# Designing an antibody against an Anaeromicrobium rubrerythrin domain

The surface this antibody covers is mostly helical, with a short loop between the helices, and it mixes oily side chains with polar and charged ones. It belongs to a rubrerythrin diiron-binding domain-containing protein from Anaeromicrobium, possibly one domain of a larger protein. Every structure and outcome here is a computed prediction, untested by experiment.

Target sequence: MKNEDILKDLLGTKTENQRMYNEFMIKSRNPELRKLFLDLRDDEMRYISELQQKIEKLEAKPNILSHVFSTRLNN

Starting antibody Fv: VH: QVQLQQSGPGLVKPSQTLSLTCTVAGGSVSSIFSSWSWIRQPAGKGLEWIGRIFSEELTSYNPSLKSRVTISVDTSKNQFSLRLSSVTAEDTAVYYCARADFDHKSRRLLMDVWGKGTTVTVSS VL: AIRMTQSPSSLSASVGDRVTITCQASQDIQKYLNWYQQKPGKAPKLLIYVASNLYTGVPSRFSGSGFGTDFTFTISSLQPEDIATYYCQQGNFFPATFGQGTKLEIK

Numbering runs sequentially along each chain. Antibody residues are marked heavy-chain or light-chain, and each variant is built on, and compared with, the best design so far.

## 1. Heavy-chain F33Y and S60N

Heavy-chain Phe33, in CDR-H1, rests against the target's Glu32, Leu33 and Leu36, while Ser60, in CDR-H2, grazes its Met20 and Phe24. Are these replacements predicted to harm or help the complex?

They help, and both are carried forward. Heavy-chain Tyr33 keeps only Leu36, Asn60 settles against Phe24, and Ile32 leaves the target's Asn30. The longer asparagine may fill space better, but neither replacement can be credited alone.

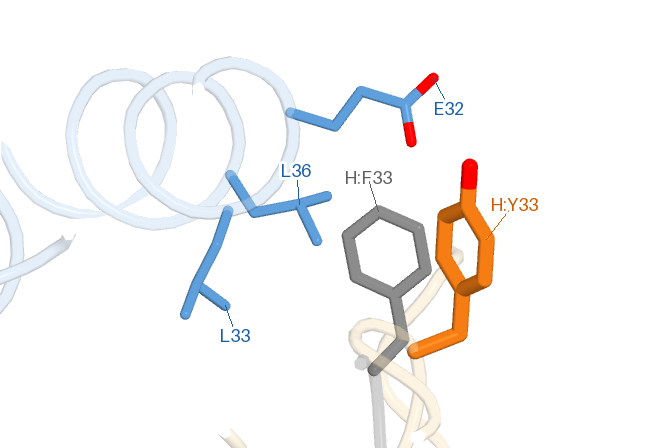
Heavy-chain F33Y beside the target's Glu32, Leu33 and Leu36, with the old side chain gray, the new one orange and target residues blue. In every panel, a dashed line is a polar contact in that particular model; a bond that most other predictions lack is treated as absent in the text.

## 2. Heavy-chain R52K and N60K

In CDR-H2, heavy-chain Arg52 brushes the target's Met20, and Asn60 lies against its Phe24. Does predicted binding go down with lysine at both positions?

Yes, steeply, and the pair is dropped. No reliable placement on the target emerges. A new charge beside oily residues may be costly, or the arginine may support the antibody's own loops.

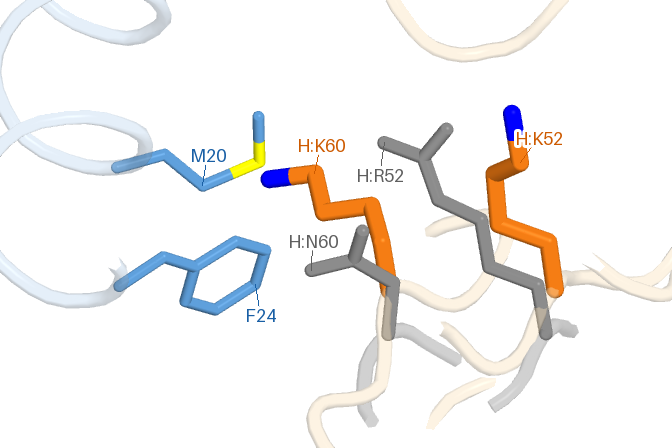
Heavy-chain N60K and R52K with the target's Met20 and Phe24.

## 3. Light-chain Q30V

Light-chain Gln30, in CDR-L1, hydrogen-bonds to the target's Lys14 and leans on its Tyr47. How does valine compare with the best design so far?

It probably underperforms by a wide margin, so glutamine stays. Valine makes no lasting contact, and light-chain Asp28 loses its hydrogen bond to Tyr47, amid other gains and losses on the heavy chain. A short, nonpolar branch seems unable to replace glutamine's reach and amide.

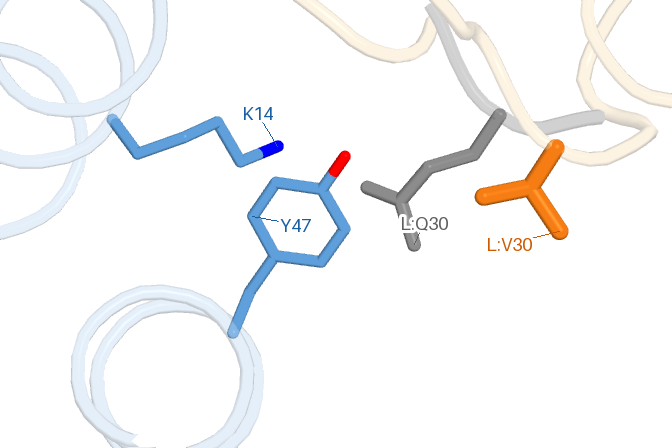
Light-chain Q30V with the target's Lys14 and Tyr47.

## 4. Heavy-chain N60E

Heavy-chain Asn60 sits against the target's Phe24. Does modelled binding get worse or better with glutamate?

Much worse, most likely, and asparagine remains. Glutamate touches the target's Met20 and hydrogen-bonds to its Tyr21, but leaves Phe24. Light-chain Gln30 also loses its bond to the target's Lys14, and light-chain Phe94 loses Met20. A charge on this oily patch may unsettle the wider fit.

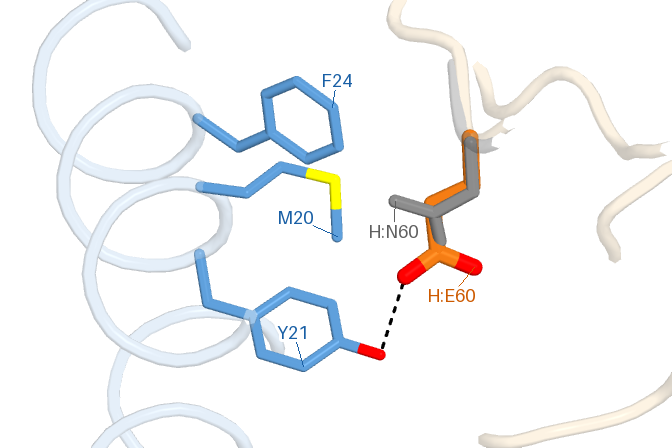
Heavy-chain N60E with the target's Met20, Tyr21 and Phe24, the old binder laid onto the new pose.

## 5. Light-chain F93V

Light-chain Phe93, in CDR-L3, covers the target's Leu10, Thr13 and Lys14. Would you agree that valine makes a better predicted binder?

Agreement is warranted, and Val93 is carried forward. It gives up Leu10, keeps Thr13 and Lys14, and adds the target's Asn17, to which the backbone of light-chain Phe94 now hydrogen-bonds. The smaller side chain probably lets the loop lie closer to the helix.

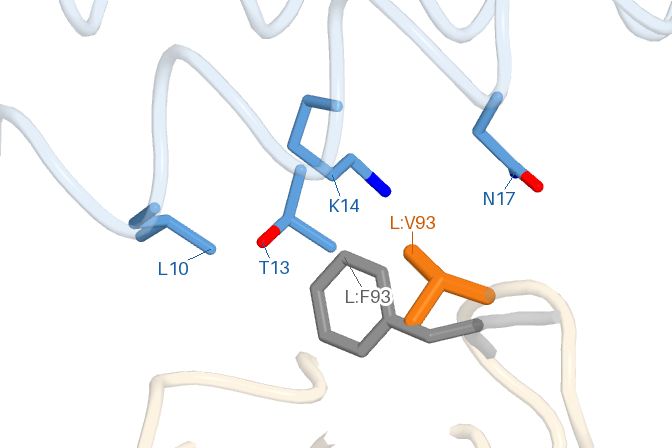
Light-chain F93V with the target's Leu10, Thr13, Lys14 and Asn17.

## 6. Heavy-chain R108M

Heavy-chain Arg108, in CDR-H3, forms salt bridges with the target's Asp43 and Glu44 but lies near the like-charged Lys14. Is methionine harmful or helpful in the model?

Neither; it is roughly neutral and is not adopted. Methionine finds no stable partner, while heavy-chain Arg107 meets the target's Asp39 and pairs with Asp43, though close to its Arg46. The neighboring arginine may make up for the loss.

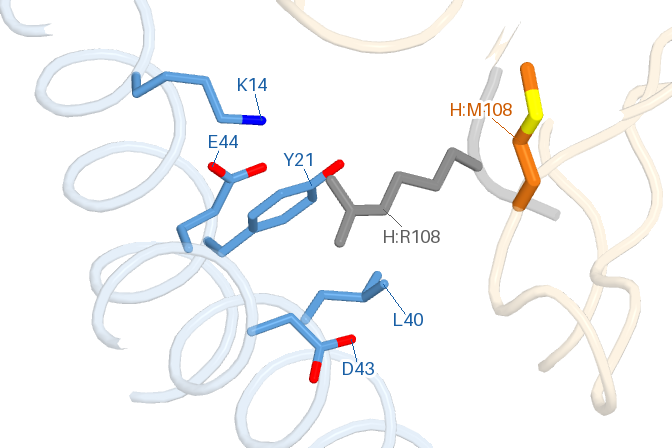
Heavy-chain R108M with the target's Lys14, Tyr21, Leu40, Asp43 and Glu44.

## 7. Heavy-chain L58V and light-chain Q30L

Heavy-chain Leu58, in CDR-H2, nestles against the target's Phe24, Lys27 and Phe37. Light-chain Gln30 engages the target's Lys14 and Tyr47. Does predicted binding fall when both are replaced?

Yes, sharply, and neither is kept. The antibody cannot be placed with any certainty. Valine shortens an oily contact and leucine removes an amide, so either or both could be responsible.

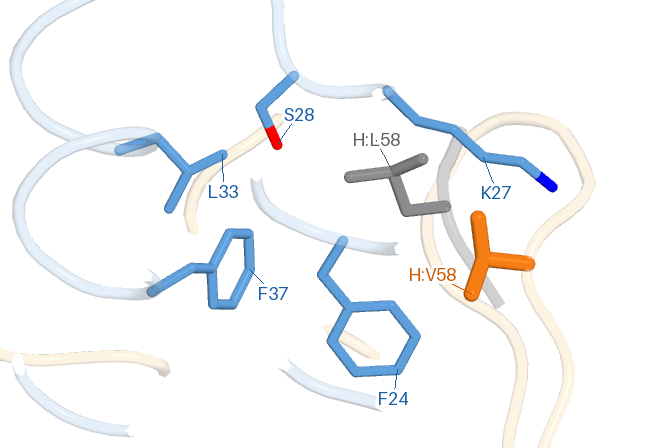
Heavy-chain L58V with the target's Phe24, Lys27, Ser28, Leu33 and Phe37.

## 8. Heavy-chain F102D

Heavy-chain Phe102, in CDR-H3, lies across the target's Leu36, Phe37 and Leu40. How does aspartate measure up to the best design so far?

It probably falls short, so phenylalanine stays. Aspartate holds no consistent contact, likely because a small, charged group prefers water to this hydrophobic stretch of helix.

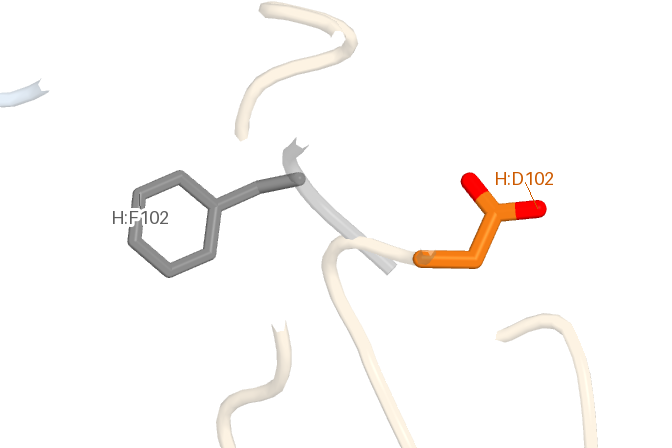
Heavy-chain F102D, the old binder laid onto the new pose, with no target residue near enough to draw.

## 9. Heavy-chain F54L

Heavy-chain Phe54, in CDR-H2, meets the rings of the target's Phe24 and Phe37. Is modelled binding worse or better with leucine?

Worse, most likely, and the ring is retained. Leucine touches the same residues, but heavy-chain Ile32 and Glu56 both lose the target's Leu33. An aromatic side chain may fill this site more completely and position its neighbors.

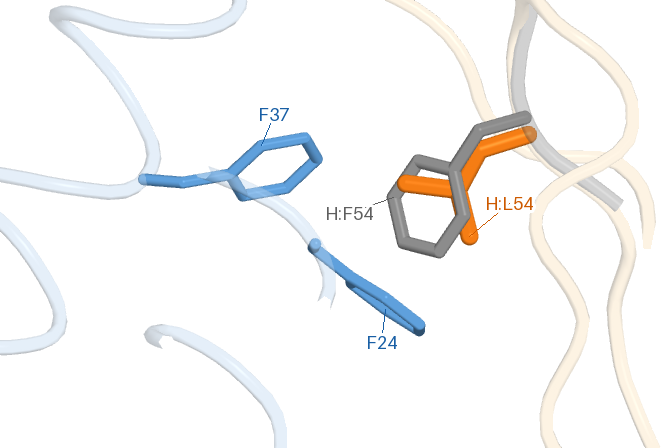
Heavy-chain F54L with the target's Phe24 and Phe37.

## 10. Heavy-chain E56Q

Heavy-chain Glu56, in CDR-H2, touches the target's Ser28, Arg29 and Leu33 and hydrogen-bonds to the backbone of Arg29 and Asn30. Does the claim that glutamine improves predicted binding hold?

It does not: the variant is far worse and is set aside. Glutamine keeps no dependable contact, and heavy-chain Phe54 trades the target's Phe24 for Leu33. A charged carboxylate probably accepts the loop's backbone hydrogen bonds better than a neutral amide.

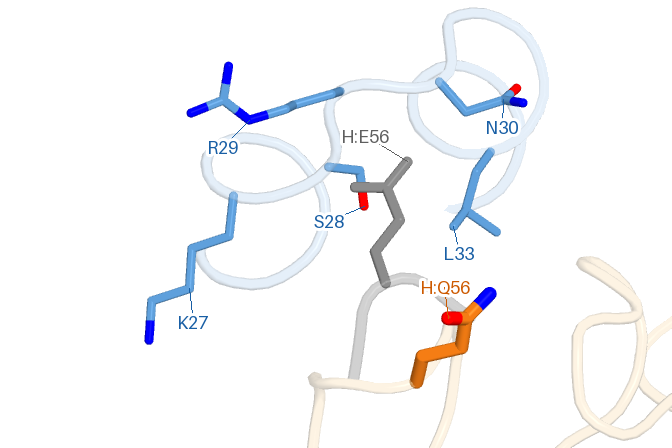
Heavy-chain E56Q with the target's Lys27, Ser28, Arg29, Asn30 and Leu33.

## 11. Heavy-chain S55V

Heavy-chain Ser55, in CDR-H2, only skims the target's Leu33. Is valine expected to hurt or help?

Neither, so serine stays. Valine does not engage the target. Heavy-chain Ile32 and Glu56 lose Leu33, while Glu56 gains a hydrogen bond to the target's Ser28 and heavy-chain Lys105 reaches its Leu40. These shifts may cancel out.

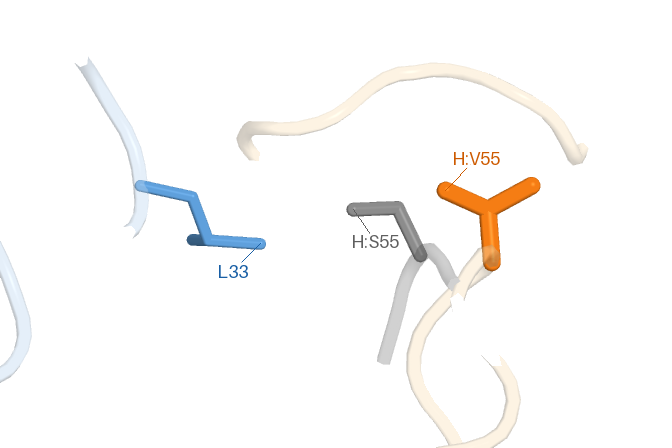
Heavy-chain S55V with the target's Leu33.

## 12. Light-chain Q30N

Light-chain Gln30 reaches the target's Lys14 and Tyr47. Does predicted binding go down with the shorter amide of asparagine?

Yes, a long way, and glutamine is kept. Asparagine loses the bond to Lys14 and only grazes Tyr47. Taken with the valine result, this suggests that length matters and polarity alone is insufficient.

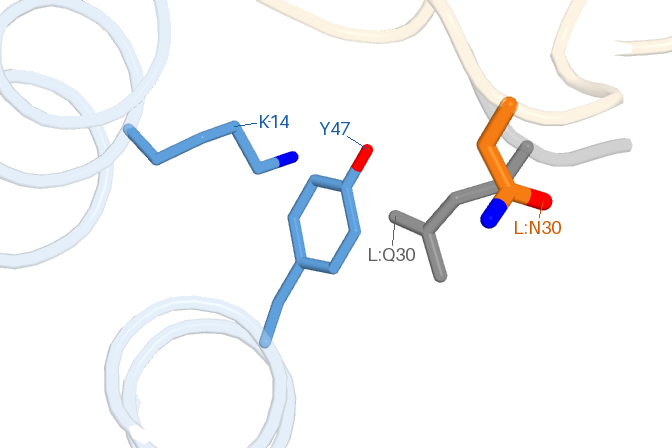
Light-chain Q30N with the target's Lys14 and Tyr47.

## 13. Heavy-chain F54K

Heavy-chain Phe54 presses against the target's Phe24 and Phe37. How does lysine fare against the best design so far?

It probably does far worse, and it is discarded. No trustworthy arrangement of the complex appears. Like leucine, lysine lacks the ring, and it also brings a charge that is likely costly to bury here.

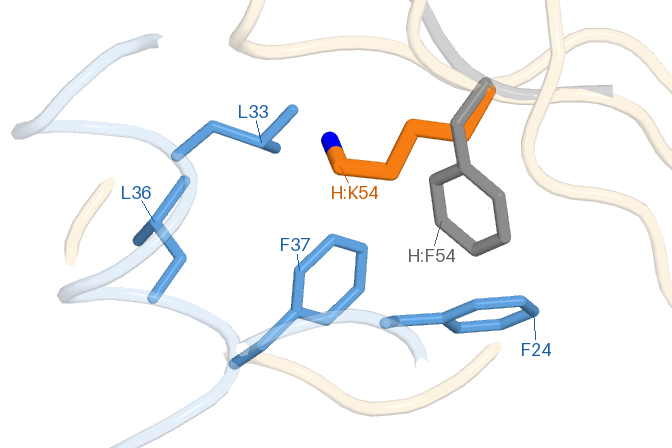
Heavy-chain F54K with the target's Phe24, Leu33, Leu36 and Phe37, the variant laid onto the earlier design's pose.

## 14. Heavy-chain L58I and light-chain D28M

Heavy-chain Leu58 contacts the target's Phe24, Lys27 and Phe37, and light-chain Asp28, in CDR-L1, hydrogen-bonds to its Tyr47. Does this pair make modelled binding worse or better?

Worse, most likely, so both originals remain. Isoleucine exchanges Phe37 for the target's Ser28, methionine exchanges the Tyr47 bond for contact with its Leu10, and light-chain Val93 loses the target's Asn17. Either replacement could explain the decline.

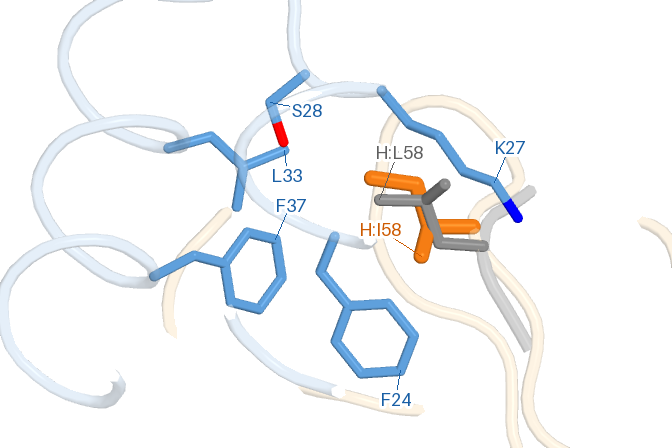
Heavy-chain L58I with the target's Phe24, Lys27, Ser28, Leu33 and Phe37.

## 15. Heavy-chain E56D

Heavy-chain Glu56 grips the target's backbone at Arg29 and Asn30 and touches Ser28 and Leu33. Would you agree that aspartate gives a better predicted binder?

The prediction disagrees: it is much worse, and glutamate stays. Aspartate hydrogen-bonds to Ser28 and keeps Leu33 but loses the bonds to Arg29 and Asn30. Heavy-chain Tyr33, Leu58 and Phe102 also shed contacts. Since glutamine fared badly too, the site appears to need both charge and length.

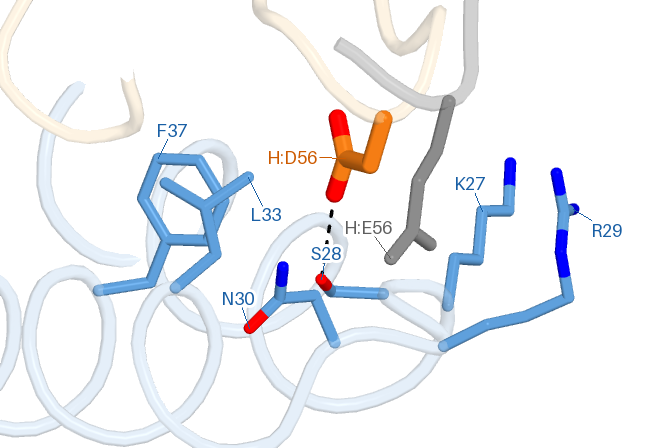
Heavy-chain E56D with the target's Lys27, Ser28, Arg29, Asn30, Leu33 and Phe37.

## 16. Heavy-chain I32A

Heavy-chain Ile32, in CDR-H1, rests on the target's Glu32 and Leu33. Is alanine predicted to be harmful or helpful?

Harmful, so isoleucine is retained. Alanine merely brushes the target's Asn30 and Leu33. Heavy-chain Tyr33 picks up Glu32, but heavy-chain Glu56 loses Leu33. A methyl group is probably too small to cover this edge.

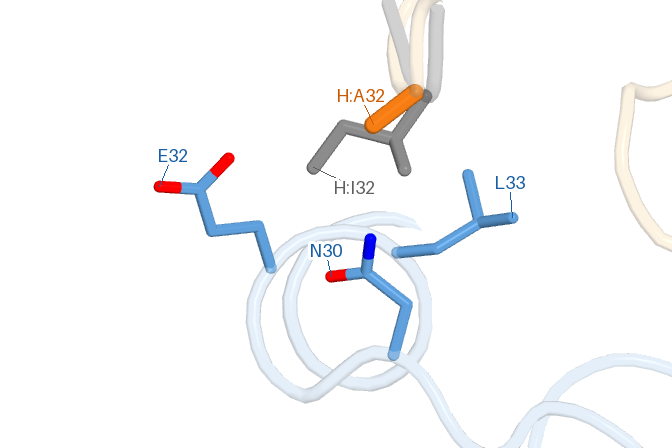
Heavy-chain I32A with the target's Asn30, Glu32 and Leu33.

## 17. Heavy-chain L109F

Heavy-chain Leu109, in CDR-H3, has no regular contact with the target. Does predicted binding go down with phenylalanine?

No, it goes up, and Phe109 is carried forward. The ring reaches the target's Leu36, while heavy-chain Arg107 meets its Asp39 and forms a salt bridge with its Asp43. The larger side chain likely extends the hydrophobic contact and may help seat the loop.

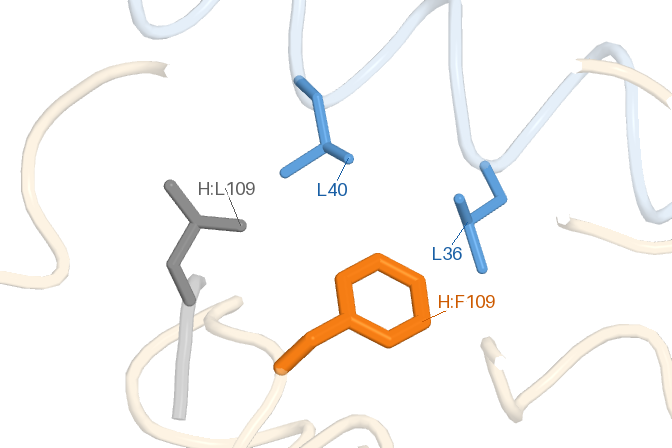
Heavy-chain L109F with the target's Leu36 and Leu40, the old binder laid onto the new pose.

## 18. Heavy-chain Y33F and F54R

Heavy-chain Tyr33 lies on the target's Leu36, and Phe54 on its Phe24 and Phe37. How does this variant compare with the best design so far?

It probably underperforms badly, and both replacements are dropped. The model finds no convincing complex. Arginine is the likelier cause, given the lysine result and Phe33's presence in the starting design, but this variant cannot separate them.

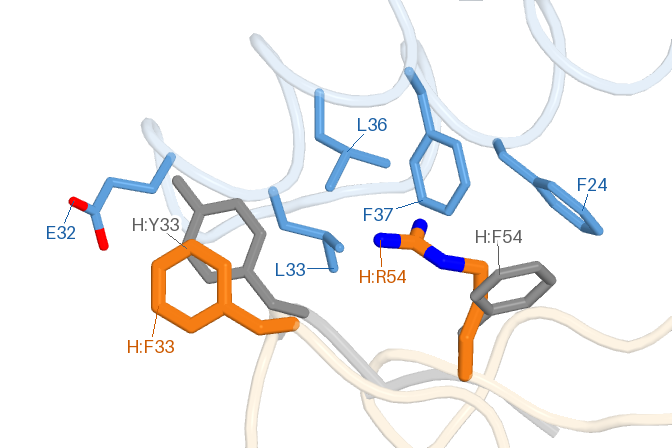
Heavy-chain Y33F and F54R with the target's Phe24, Glu32, Leu33, Leu36 and Phe37, the variant laid onto the earlier design's pose.

## What this target wants

The best design overall is variant 17, carrying heavy-chain F33Y, S60N and L109F and light-chain F93V. It is predicted to bind far better than the start, with a confidently modelled interface.

Final design: VH: QVQLQQSGPGLVKPSQTLSLTCTVAGGSVSSIYSSWSWIRQPAGKGLEWIGRIFSEELTNYNPSLKSRVTISVDTSKNQFSLRLSSVTAEDTAVYYCARADFDHKSRRFLMDVWGKGTTVTVSS VL: AIRMTQSPSSLSASVGDRVTITCQASQDIQKYLNWYQQKPGKAPKLLIYVASNLYTGVPSRFSGSGFGTDFTFTISSLQPEDIATYYCQQGNVFPATFGQGTKLEIK

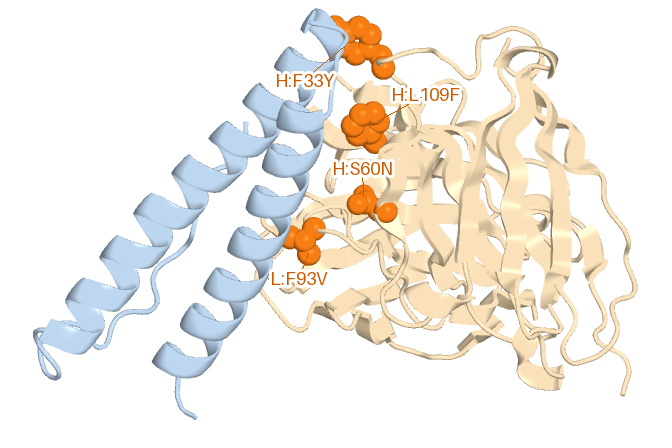
The whole final complex, with the target pale blue, the binder pale orange and side chains that differ from the start as orange spheres.

The predictions favor hydrophobic cover for the target's Phe24, Leu33, Leu36, Phe37 and Leu40. That means phenylalanine at heavy-chain 54, 102 and 109 and a bulky side chain at heavy-chain 32. Heavy-chain Tyr33, Leu58 and Asn60 complete the cover, though their individual contributions are less certain.

Polar contacts appear to need exact reach. The predictions favor glutamate at heavy-chain 56 for the backbone of the target's Arg29 and Asn30, and glutamine at light-chain 30, although in the final model it retains only Tyr47 while light-chain Asn92 bonds to Lys14. At light-chain 93 they prefer compact valine, close to the target's Thr13 and Asn17. Heavy-chain 55 and 108 each tolerate the replacement tried.

The predictions argue against placing charge at heavy-chain 54, 60 or 102, shortening heavy-chain Ile32, Glu56 or light-chain Gln30, and neutralizing heavy-chain Glu56.